The target is a bacterial FHA domain-containing protein, and the sequence used here may be just one domain of it.

Target sequence: MTNKTLIDEPLKVGEVAAIPGEIDARLQIVAGPDTGKILYLEDPITVLGREDDCHMVLDDPRVSNRHAIVYFAGGEFRARDLNSTNGSLINGSALTECAISDGDDIRVGKTVVRLVVDFRED

Its site combines strand residues, including I45, V47, I69, R80 and D81, with loops bearing P10, L11, V13, D53, R66, L82 and N83. The binder is a nanobody, numbered sequentially along its chain.

Starting sequence: QVQLQESGGGLVQPGGSLRLSCAASGSIFGILLTGWYRQVPGKERELVATISDDGNTFFADSARGRFTISRGNAKNTVYLQMNNLKPEDTAVYYCWSLIQSGGISATWGQGTQVTVSS

This is the structural model for those sequences.
């Protein structure tokens, strides 16, 4: 697999949709100052950053006020860097915009955020 | 409701310049990111350039060095200055923005045609 890199994937933010009810998804901080913090994904667009009005507020001085988003569009989760000062990584490669899956790691500053996706049973 | 309106497209000869505008209207408390994308018939939209709330810019390889992106004095207008245009720059140019207007949402404009031809 090649890196999920600066390669120019089309932005799908205009196709944002609600996360299907059978999906239970969360962001979990696995490294950095906020290790252990969990945010369940309930909004179509989730903002990560240092600013107090972000959905996931990070206490990491290398993180921009509004650093990156995670969203659901076209049947998949996606991540996008918001032209942050220090950039973002996806599984160790540079992140601009790409699809993401269960277990993927997004690094912003010193903080590593893991997407966890579970399917509910009826 | 927030709307985006592109303008400034048109017909230009190779080597020429165009300045595209993207104006946001509606109840806007903040604009987190604005970008320009383009689409050639039969292809997917591709990123051209973006500008963040903090003024940080990003350019696709095809645009770097020839295009610049800036925000106007009114803050709700973004410009794409396209210089040294080539026939392969012919496309419909779309603006989009990630906007705070109560919640956070994203909106595309309707597009403006840029044609580079002799």
């Amino acid at each position: 697999m090649t890196n999920k890199t600066l390669i120019d994937e089309p932005l799908k933010v205009g196709e944002v949709a609600a996360i299907p009810g059978e999906i239970d998804a969360r962001l979990q901080i696995v490294a950095g100052p906020d290790t252990g913090k969990i945010l369940y994904l309930e909004d179509p667009i989730t903002v990560l950053g240092r600013e107090d009005d972000c959905h996931m507020v990070l206490d990491d001085p290398r993180v921009s006020n509004r650093h990156a988003i995670v969203y659901f569009a076209g049947g998949e989760f996606r991540a996008r860097d918001l032209n942050s000062t220090n950039g973002s990584l996806i599984n160790g490669s540079a992140l601009t915009e790409c699809a993401i899956s269960d277990g993927d790691d997004i690094r912003v500053g010193k903080t590593v955020v893991r997407l966890v996706v579970d399917f509910r049973e009826d | 409701q927030v709307q985006l309106q592109e303008s400034g497209g048109g017909l230009v000869q190779p080597g020429g310049s165009l300045r595209l505008s993207c104006a946001a209207s509606g109840s806007i408390f903040g604009i987190l990111l604005t970008g320009w994308y383009r689409q050639v018939p039969g292809k997917e939209r591709e990123l051209v350039a973006t500008i963040s709330d903090d003024g940080n810019t990003f350019f696709a390889d095809s645009a770097r060095g020839r295009f610049t992106i800036s925000r106007g004095n009114a803050k709700n207008t973004v410009y794409l200055q396209m210089n040294n245009l080539k026939p392969e720059d012919t496309a419909v140019y779309y603006c989009w923005s990630l906007i705070q207007s109560g919640g956070i949402s994203a909106t595309w404009g309707q597009g403006t045609q840029v044609t580079v031809s002799s």

Every structure and every change in binding described here comes from prediction, with no laboratory measurement. Each variant is built on the best design so far, the incumbent, and compared with it.

## Variant 1: A106F

If A106F is applied to CDR3, binding is predicted to go down. The alanine only grazes target I45. With phenylalanine, the model cannot place the binder reliably, so contacts offer no explanation. The starting design remains the incumbent.

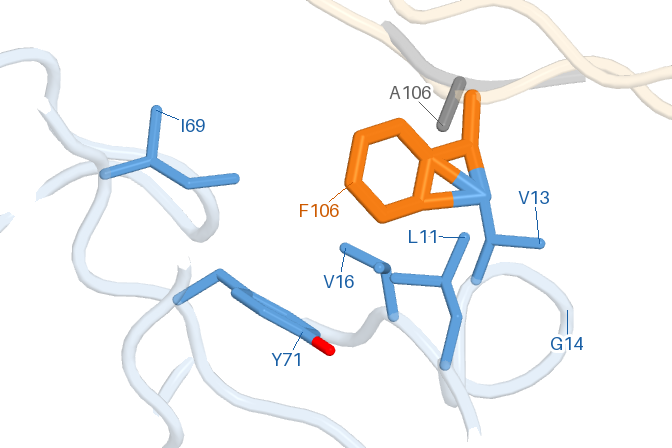
Binder edit A106F near target L11, V13, V16, I69 and Y71, with the old side chain gray, the new one orange and target residues blue. Here and below, any dashes link polar atoms that lie close in one sampled model; some don't hold up in repeat predictions, and the text doesn't count them.

## Variant 2: S52N

In the modelling, S52N appears to boost binding. This CDR2 serine rests against target N83. Asparagine keeps that contact and adds hydrogen bonds to the backbone of target L82 and N83, while binder R45 settles against target P10. The longer amide side chain probably suits a loop with exposed backbone groups. S52N is carried forward.

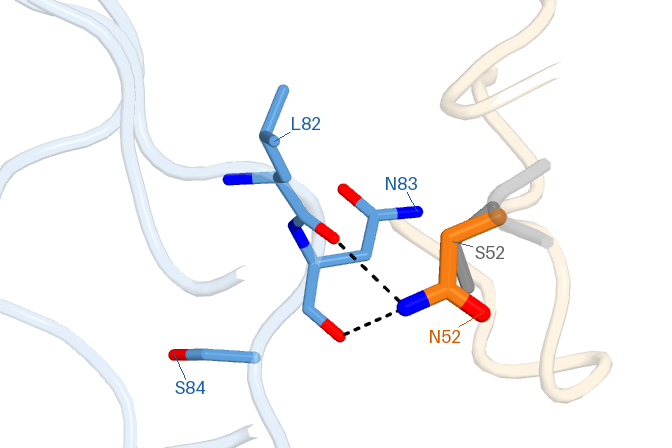
Binder edit S52N beside target L82, N83 and S84.

## Variant 3: N56G, F58K, Q100F

With N56G, F58K and Q100F, the binder is predicted to be far poorer than the incumbent. In CDR2, G56 keeps its backbone hydrogen bond to target N83 but loses the asparagine's other bond and packing there. Position 58 moves from target T96 to N83. In CDR3, Q100 brushes target D53 and R66, whereas F100 finds no stable partner. Weaker anchoring on N83 is a plausible cause, though the edits cannot be separated. None is kept.

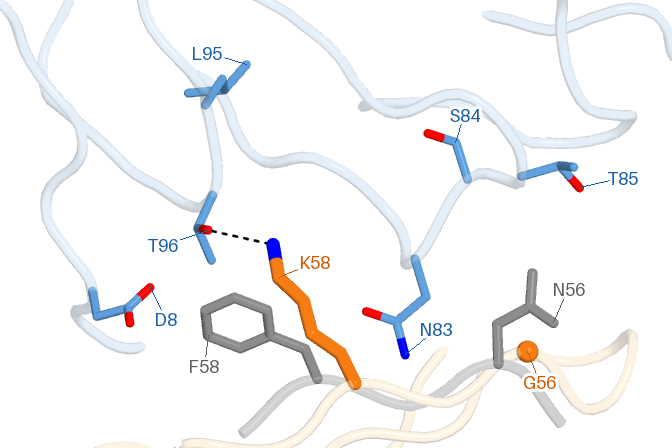
Binder edits N56G and F58K near target N83, T85 and T96.

## Variant 4: G30R, F58K, I104V

If G30R, F58K and I104V are applied together, binding is expected to go up. In CDR1, G30 has no lasting contact, but arginine forms a salt bridge with target D53 and lies against target R66 despite their like charges. K58 leaves target T96 for N83 and this time forms a salt bridge with target D81. V104, in CDR3, preserves the contact with target I45.

The new charge pairs probably outweigh packing lost by binder L32, R45 and N56. Since F58K also appears in variant 3, an edit's company clearly matters. All three join the incumbent.

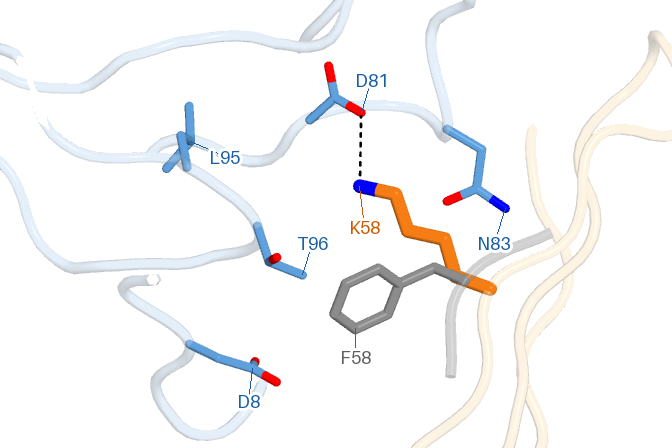
Binder edit F58K near target D81, N83 and T96.

## Variant 5: L33D, L98F, Q100K

By prediction, L33D, L98F and Q100K together compromise binding. L33, in CDR1, lies against target R80, L82 and N83; aspartate pairs with R80 but packs only on L82. In CDR3, L98 meets target I45, I69 and L82; phenylalanine gives up L82 and adds V13, Y71 and R80. K100 hydrogen-bonds to the backbone of target D53.

Meanwhile, binder R30 loses its salt bridge and T50 its bonds to target N83, although binder T57 gains one. The new contacts seem not to repay those displaced, and the incumbent stands.

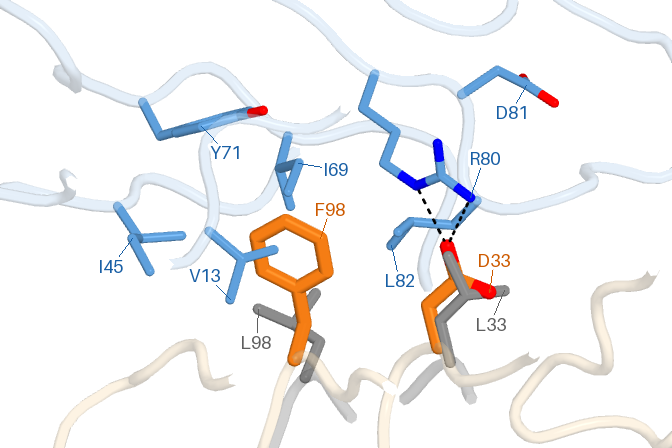
Binder edits L98F and L33D among target I45, I69, Y71, R80 and L82.

## Variant 6: F29K, L32I

F29K with L32I gives a binder predicted to be better than the incumbent. Both sit in CDR1. F29 hardly reaches target D53, whereas lysine makes a salt bridge with it. L32 only skims target V47 and R66, whereas isoleucine packs against R66. Binder Q100 also gains a hydrogen bond to target D53. Charge complementarity and a closer fit may both contribute, and both edits are carried forward.

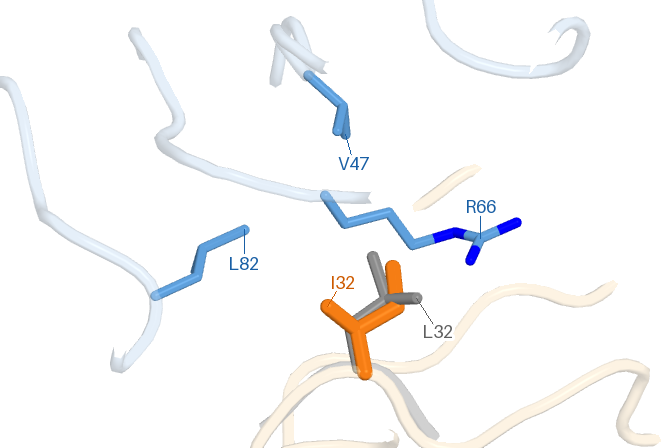
Binder edit L32I near target V47, R66 and L82.

## Variant 7: L33V, A106V

If L33V and A106V are applied, predicted binding falls sharply. The shorter V33 keeps target L82 but no longer reaches R80 or N83. V106 trades faint contact with target L11 and I45 for packing on V13. Binder N56 gains contacts with target N83 and T85, but Q100 loses its bond to target D53. Leucine's reach may matter at 33, though neither edit is tested alone. Both are dropped.

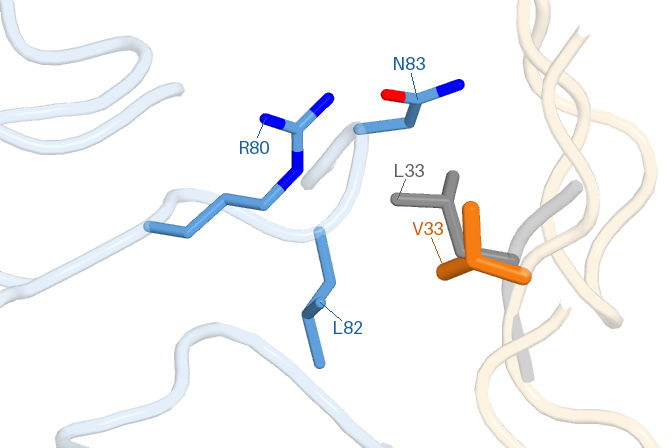
Binder edit L33V facing target R80, L82 and N83.

## Variant 8: L98I, A106S

In the modelling, L98I with A106S appears to be neutral. I98 leaves target I45, I69 and L82 for V13. S106, replacing a barely engaged alanine, hydrogen-bonds to the backbone of V13, and binder W96 also packs on that valine. The new contacts may offset the old, suggesting some freedom in how CDR3 covers this hydrophobic surface. The incumbent is retained.

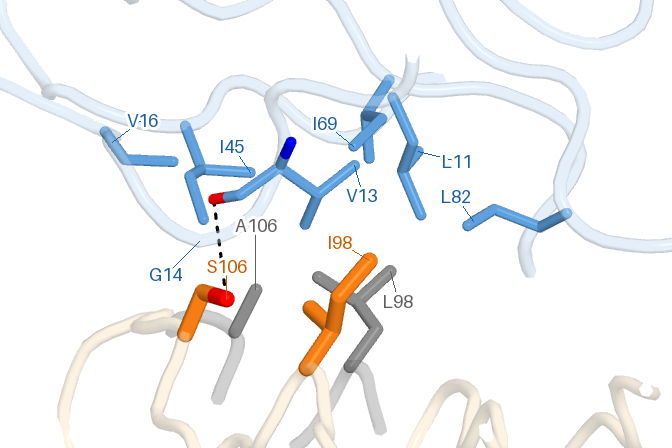
Binder edits L98I and A106S near target V13, I45, I69 and L82.

## Variant 9: R30K, L33H, T50I

R30K, L33H and T50I make a binder predicted to be poorer than the incumbent. K30 stays near the positive charge of target R66 but lacks arginine's packing and its salt bridge to target D53. H33 retains only target L82. I50, in CDR2, touches target N83 but has no hydroxyl to hydrogen-bond with it.

Binder N56, K58 and Q100 each lose a polar interaction too, while the binder's own D53 comes to rest on target R66. This broad loss of polar pairing probably explains the result, and nothing is kept.

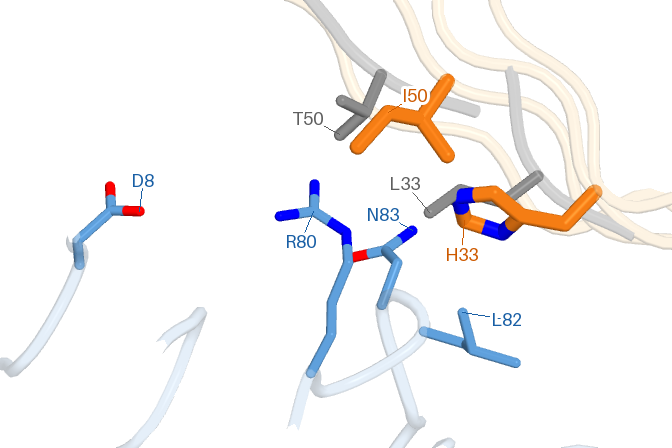
Binder edits L33H and T50I near target R80, L82 and N83.

## Variant 10: T50L, N52G

If T50L and N52G are applied, binding is expected to drop steeply. In the incumbent, T50 hydrogen-bonds to target N83, and N52 to the backbone of L82 and N83. Neither replacement has a side chain capable of such bonds. That loss is a reasonable suspect, but the modelled complex is too uncertain to show new contacts. The incumbent stays.

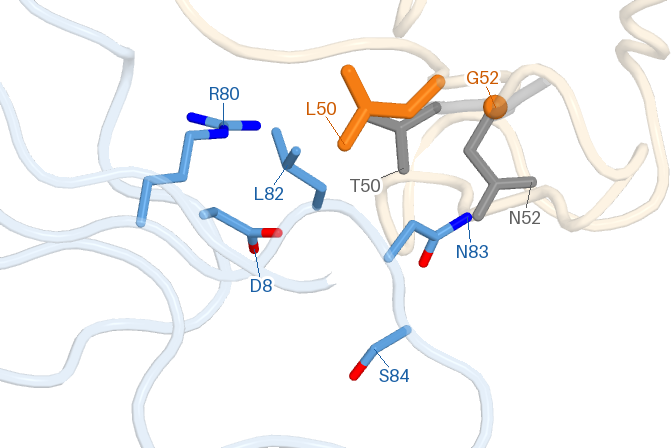
Binder edits N52G and T50L near target L82, N83 and S84.

## Variant 11: N52S, Q100W

By prediction, N52S with Q100W compromises binding. Restoring serine leaves only a glancing contact with target L82 and N83. W100 exchanges the hydrogen bond to target D53 for packing on D53 and H55, and binder R30 loses its salt bridge. Binder N56 gains contacts with target N83 and T85, apparently too little to compensate. The result agrees with variant 2, and both edits are discarded.

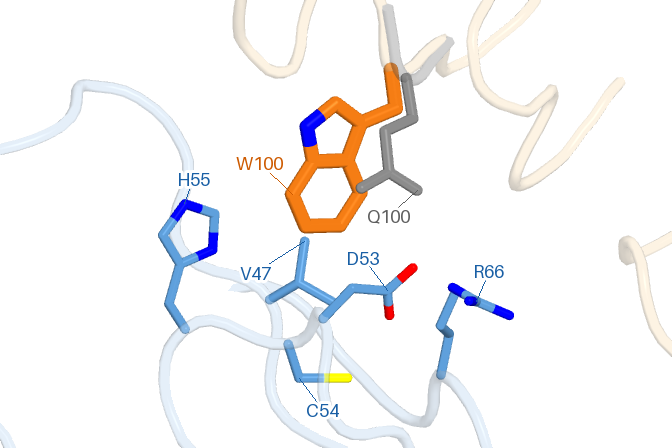
Binder edit Q100W near target D53, H55 and R66.

## Variant 12: T50R, V104W, A106L

With T50R, V104W and A106L, the binder is expected to be poorer than the incumbent. R50 still hydrogen-bonds to target N83 and adds a salt bridge with D8, but approaches the positive R80. W104 adds target H55 to valine's I45 and V47, and L106 reaches target V16 and Y71.

Elsewhere, binder L33 loses target R80 and N83, K58 loses its salt bridge, and binder E44 nears the like-charged target E9. The larger side chains may shift the binder off established contacts. None is adopted.

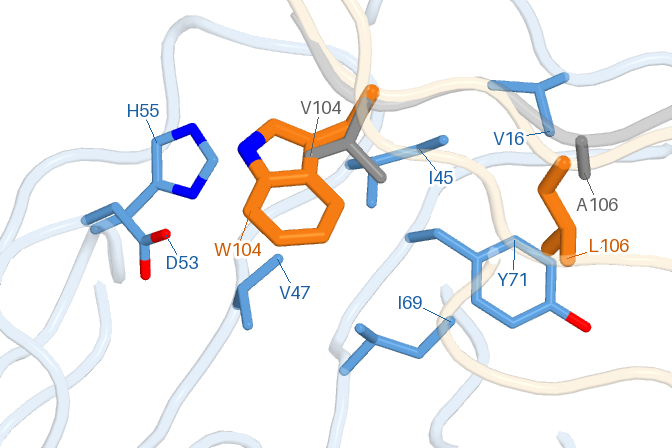
Binder edits V104W and A106L near target V16, I45, V47, H55 and Y71.

## Variant 13: I32W

If I32W is applied, predicted binding goes down a long way. Tryptophan keeps isoleucine's contact with target R66 and adds V47, while binder W96 gains target V13. However, binder R30 and Q100 both lose their polar links to target D53. This single edit suggests that a bulky ring at 32 disturbs its neighbours' pairing. I32 stays.

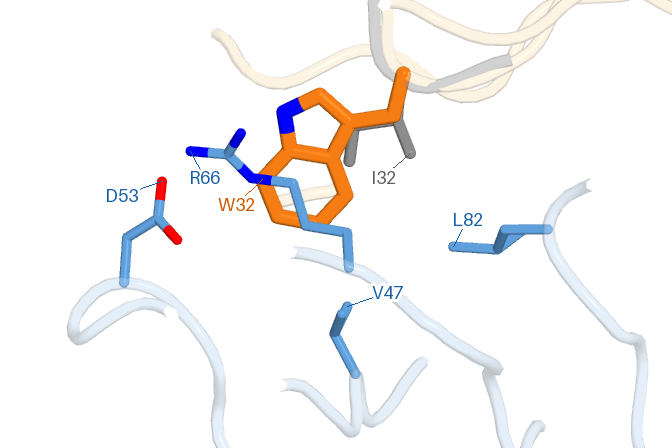
Binder edit I32W among target V47, D53, R66 and L82.

## Variant 14: R30G, N52S, A106S

In the modelling, R30G, N52S and A106S together appear to compromise binding severely. G30 gives up target D53 and R66, and S52 loses the backbone bonds to target L82 and N83. S106, like alanine, hardly engages the target. Binder N56 again gains contacts with target N83 and T85, while Q100 loses its hydrogen bond. Weakening two polar anchors at once probably accounts for the fall, and the incumbent holds.

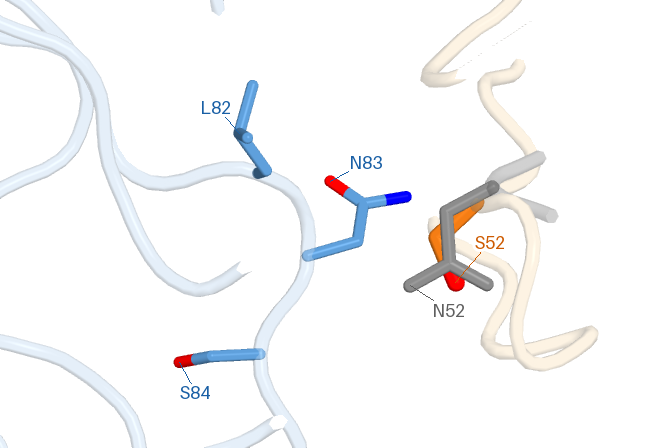
Binder edit N52S beside target L82, N83 and S84.

## Variant 15: L98E

L98E yields a binder predicted to be far poorer than the incumbent. Leucine sits against target I45, I69 and L82, and with glutamate the model finds no dependable arrangement. The likely cause is the cost of stripping water from a charged group among hydrophobic side chains. Isoleucine, tolerated in variant 8, carries no such cost. L98 is retained.

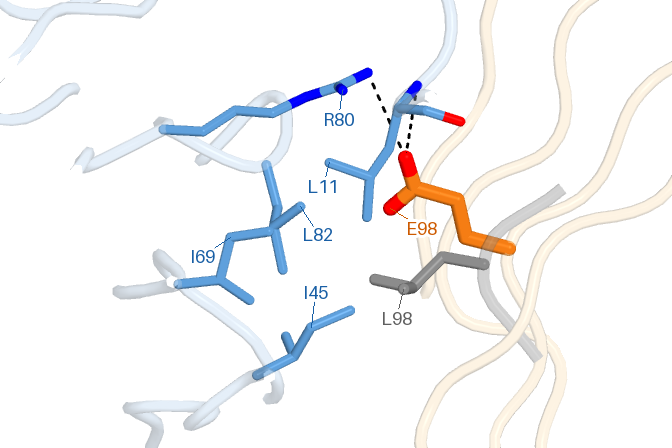
Binder edit L98E near target I45, I69, R80 and L82.

## Variant 16: R30F, N56S, Q100I

If R30F, N56S and Q100I are applied, binding is expected to fall heavily. F30 still lies against target R66 but cannot form a salt bridge with D53. I100 loses the hydrogen bond to that same aspartate. S56 keeps its own backbone bond to target N83 but loses the bond to that residue's backbone. Binder V104 gains target H55, which seemingly cannot replace the polar interactions. The incumbent is unchanged.

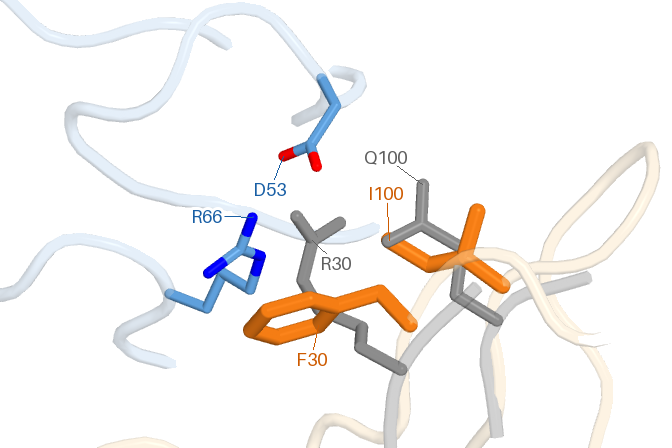
Binder edits R30F and Q100I near target D53 and R66.

## What the target wants

The best design is variant 6, which carries F29K, G30R, L32I, S52N, F58K and I104V. It is predicted to bind far better than the starting design, with a confidently modelled interface.

Final sequence: QVQLQESGGGLVQPGGSLRLSCAASGSIKRIILTGWYRQVPGKERELVATINDDGNTKFADSARGRFTISRGNAKNTVYLQMNNLKPEDTAVYYCWSLIQSGGVSATWGQGTQVTVSS

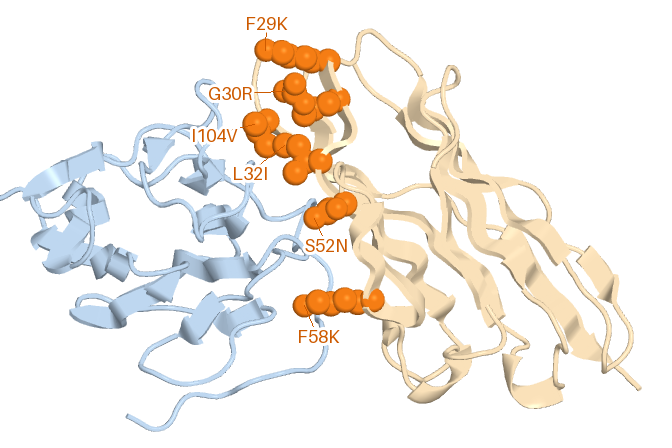
The final complex, with the target pale blue, the binder pale orange and side chains that differ from the start shown as orange spheres.

The predictions favor two polar anchors. At target D53, they favor positive side chains at binder 29 and 30, supported by a hydrogen bond from Q100. Along target D81 to N83, they favor the hydrogen-bonding T50, N52 and N56, with K58 supplying a salt bridge. Of these choices, only N52 is isolated by a single edit.

Around the anchors, they favor moderately sized aliphatic residues in the binder: I32 against target R66, L33 across R80, L82 and N83, L98 against I45, I69 and L82, and V104 against I45 and V47. Binder Y37 hydrogen-bonds to target R80, and W96 and W108 cover target P10, L11 and V13, though these three positions are never varied.

The predictions argue against tryptophan at binder 32, glutamate at 98 and phenylalanine at 106. More tentatively, they disfavor replacing L33 or trading the anchors' polar groups for hydrophobic ones. Added contacts repeatedly fail to help when the modelled pairing with target D53 or N83 is lost.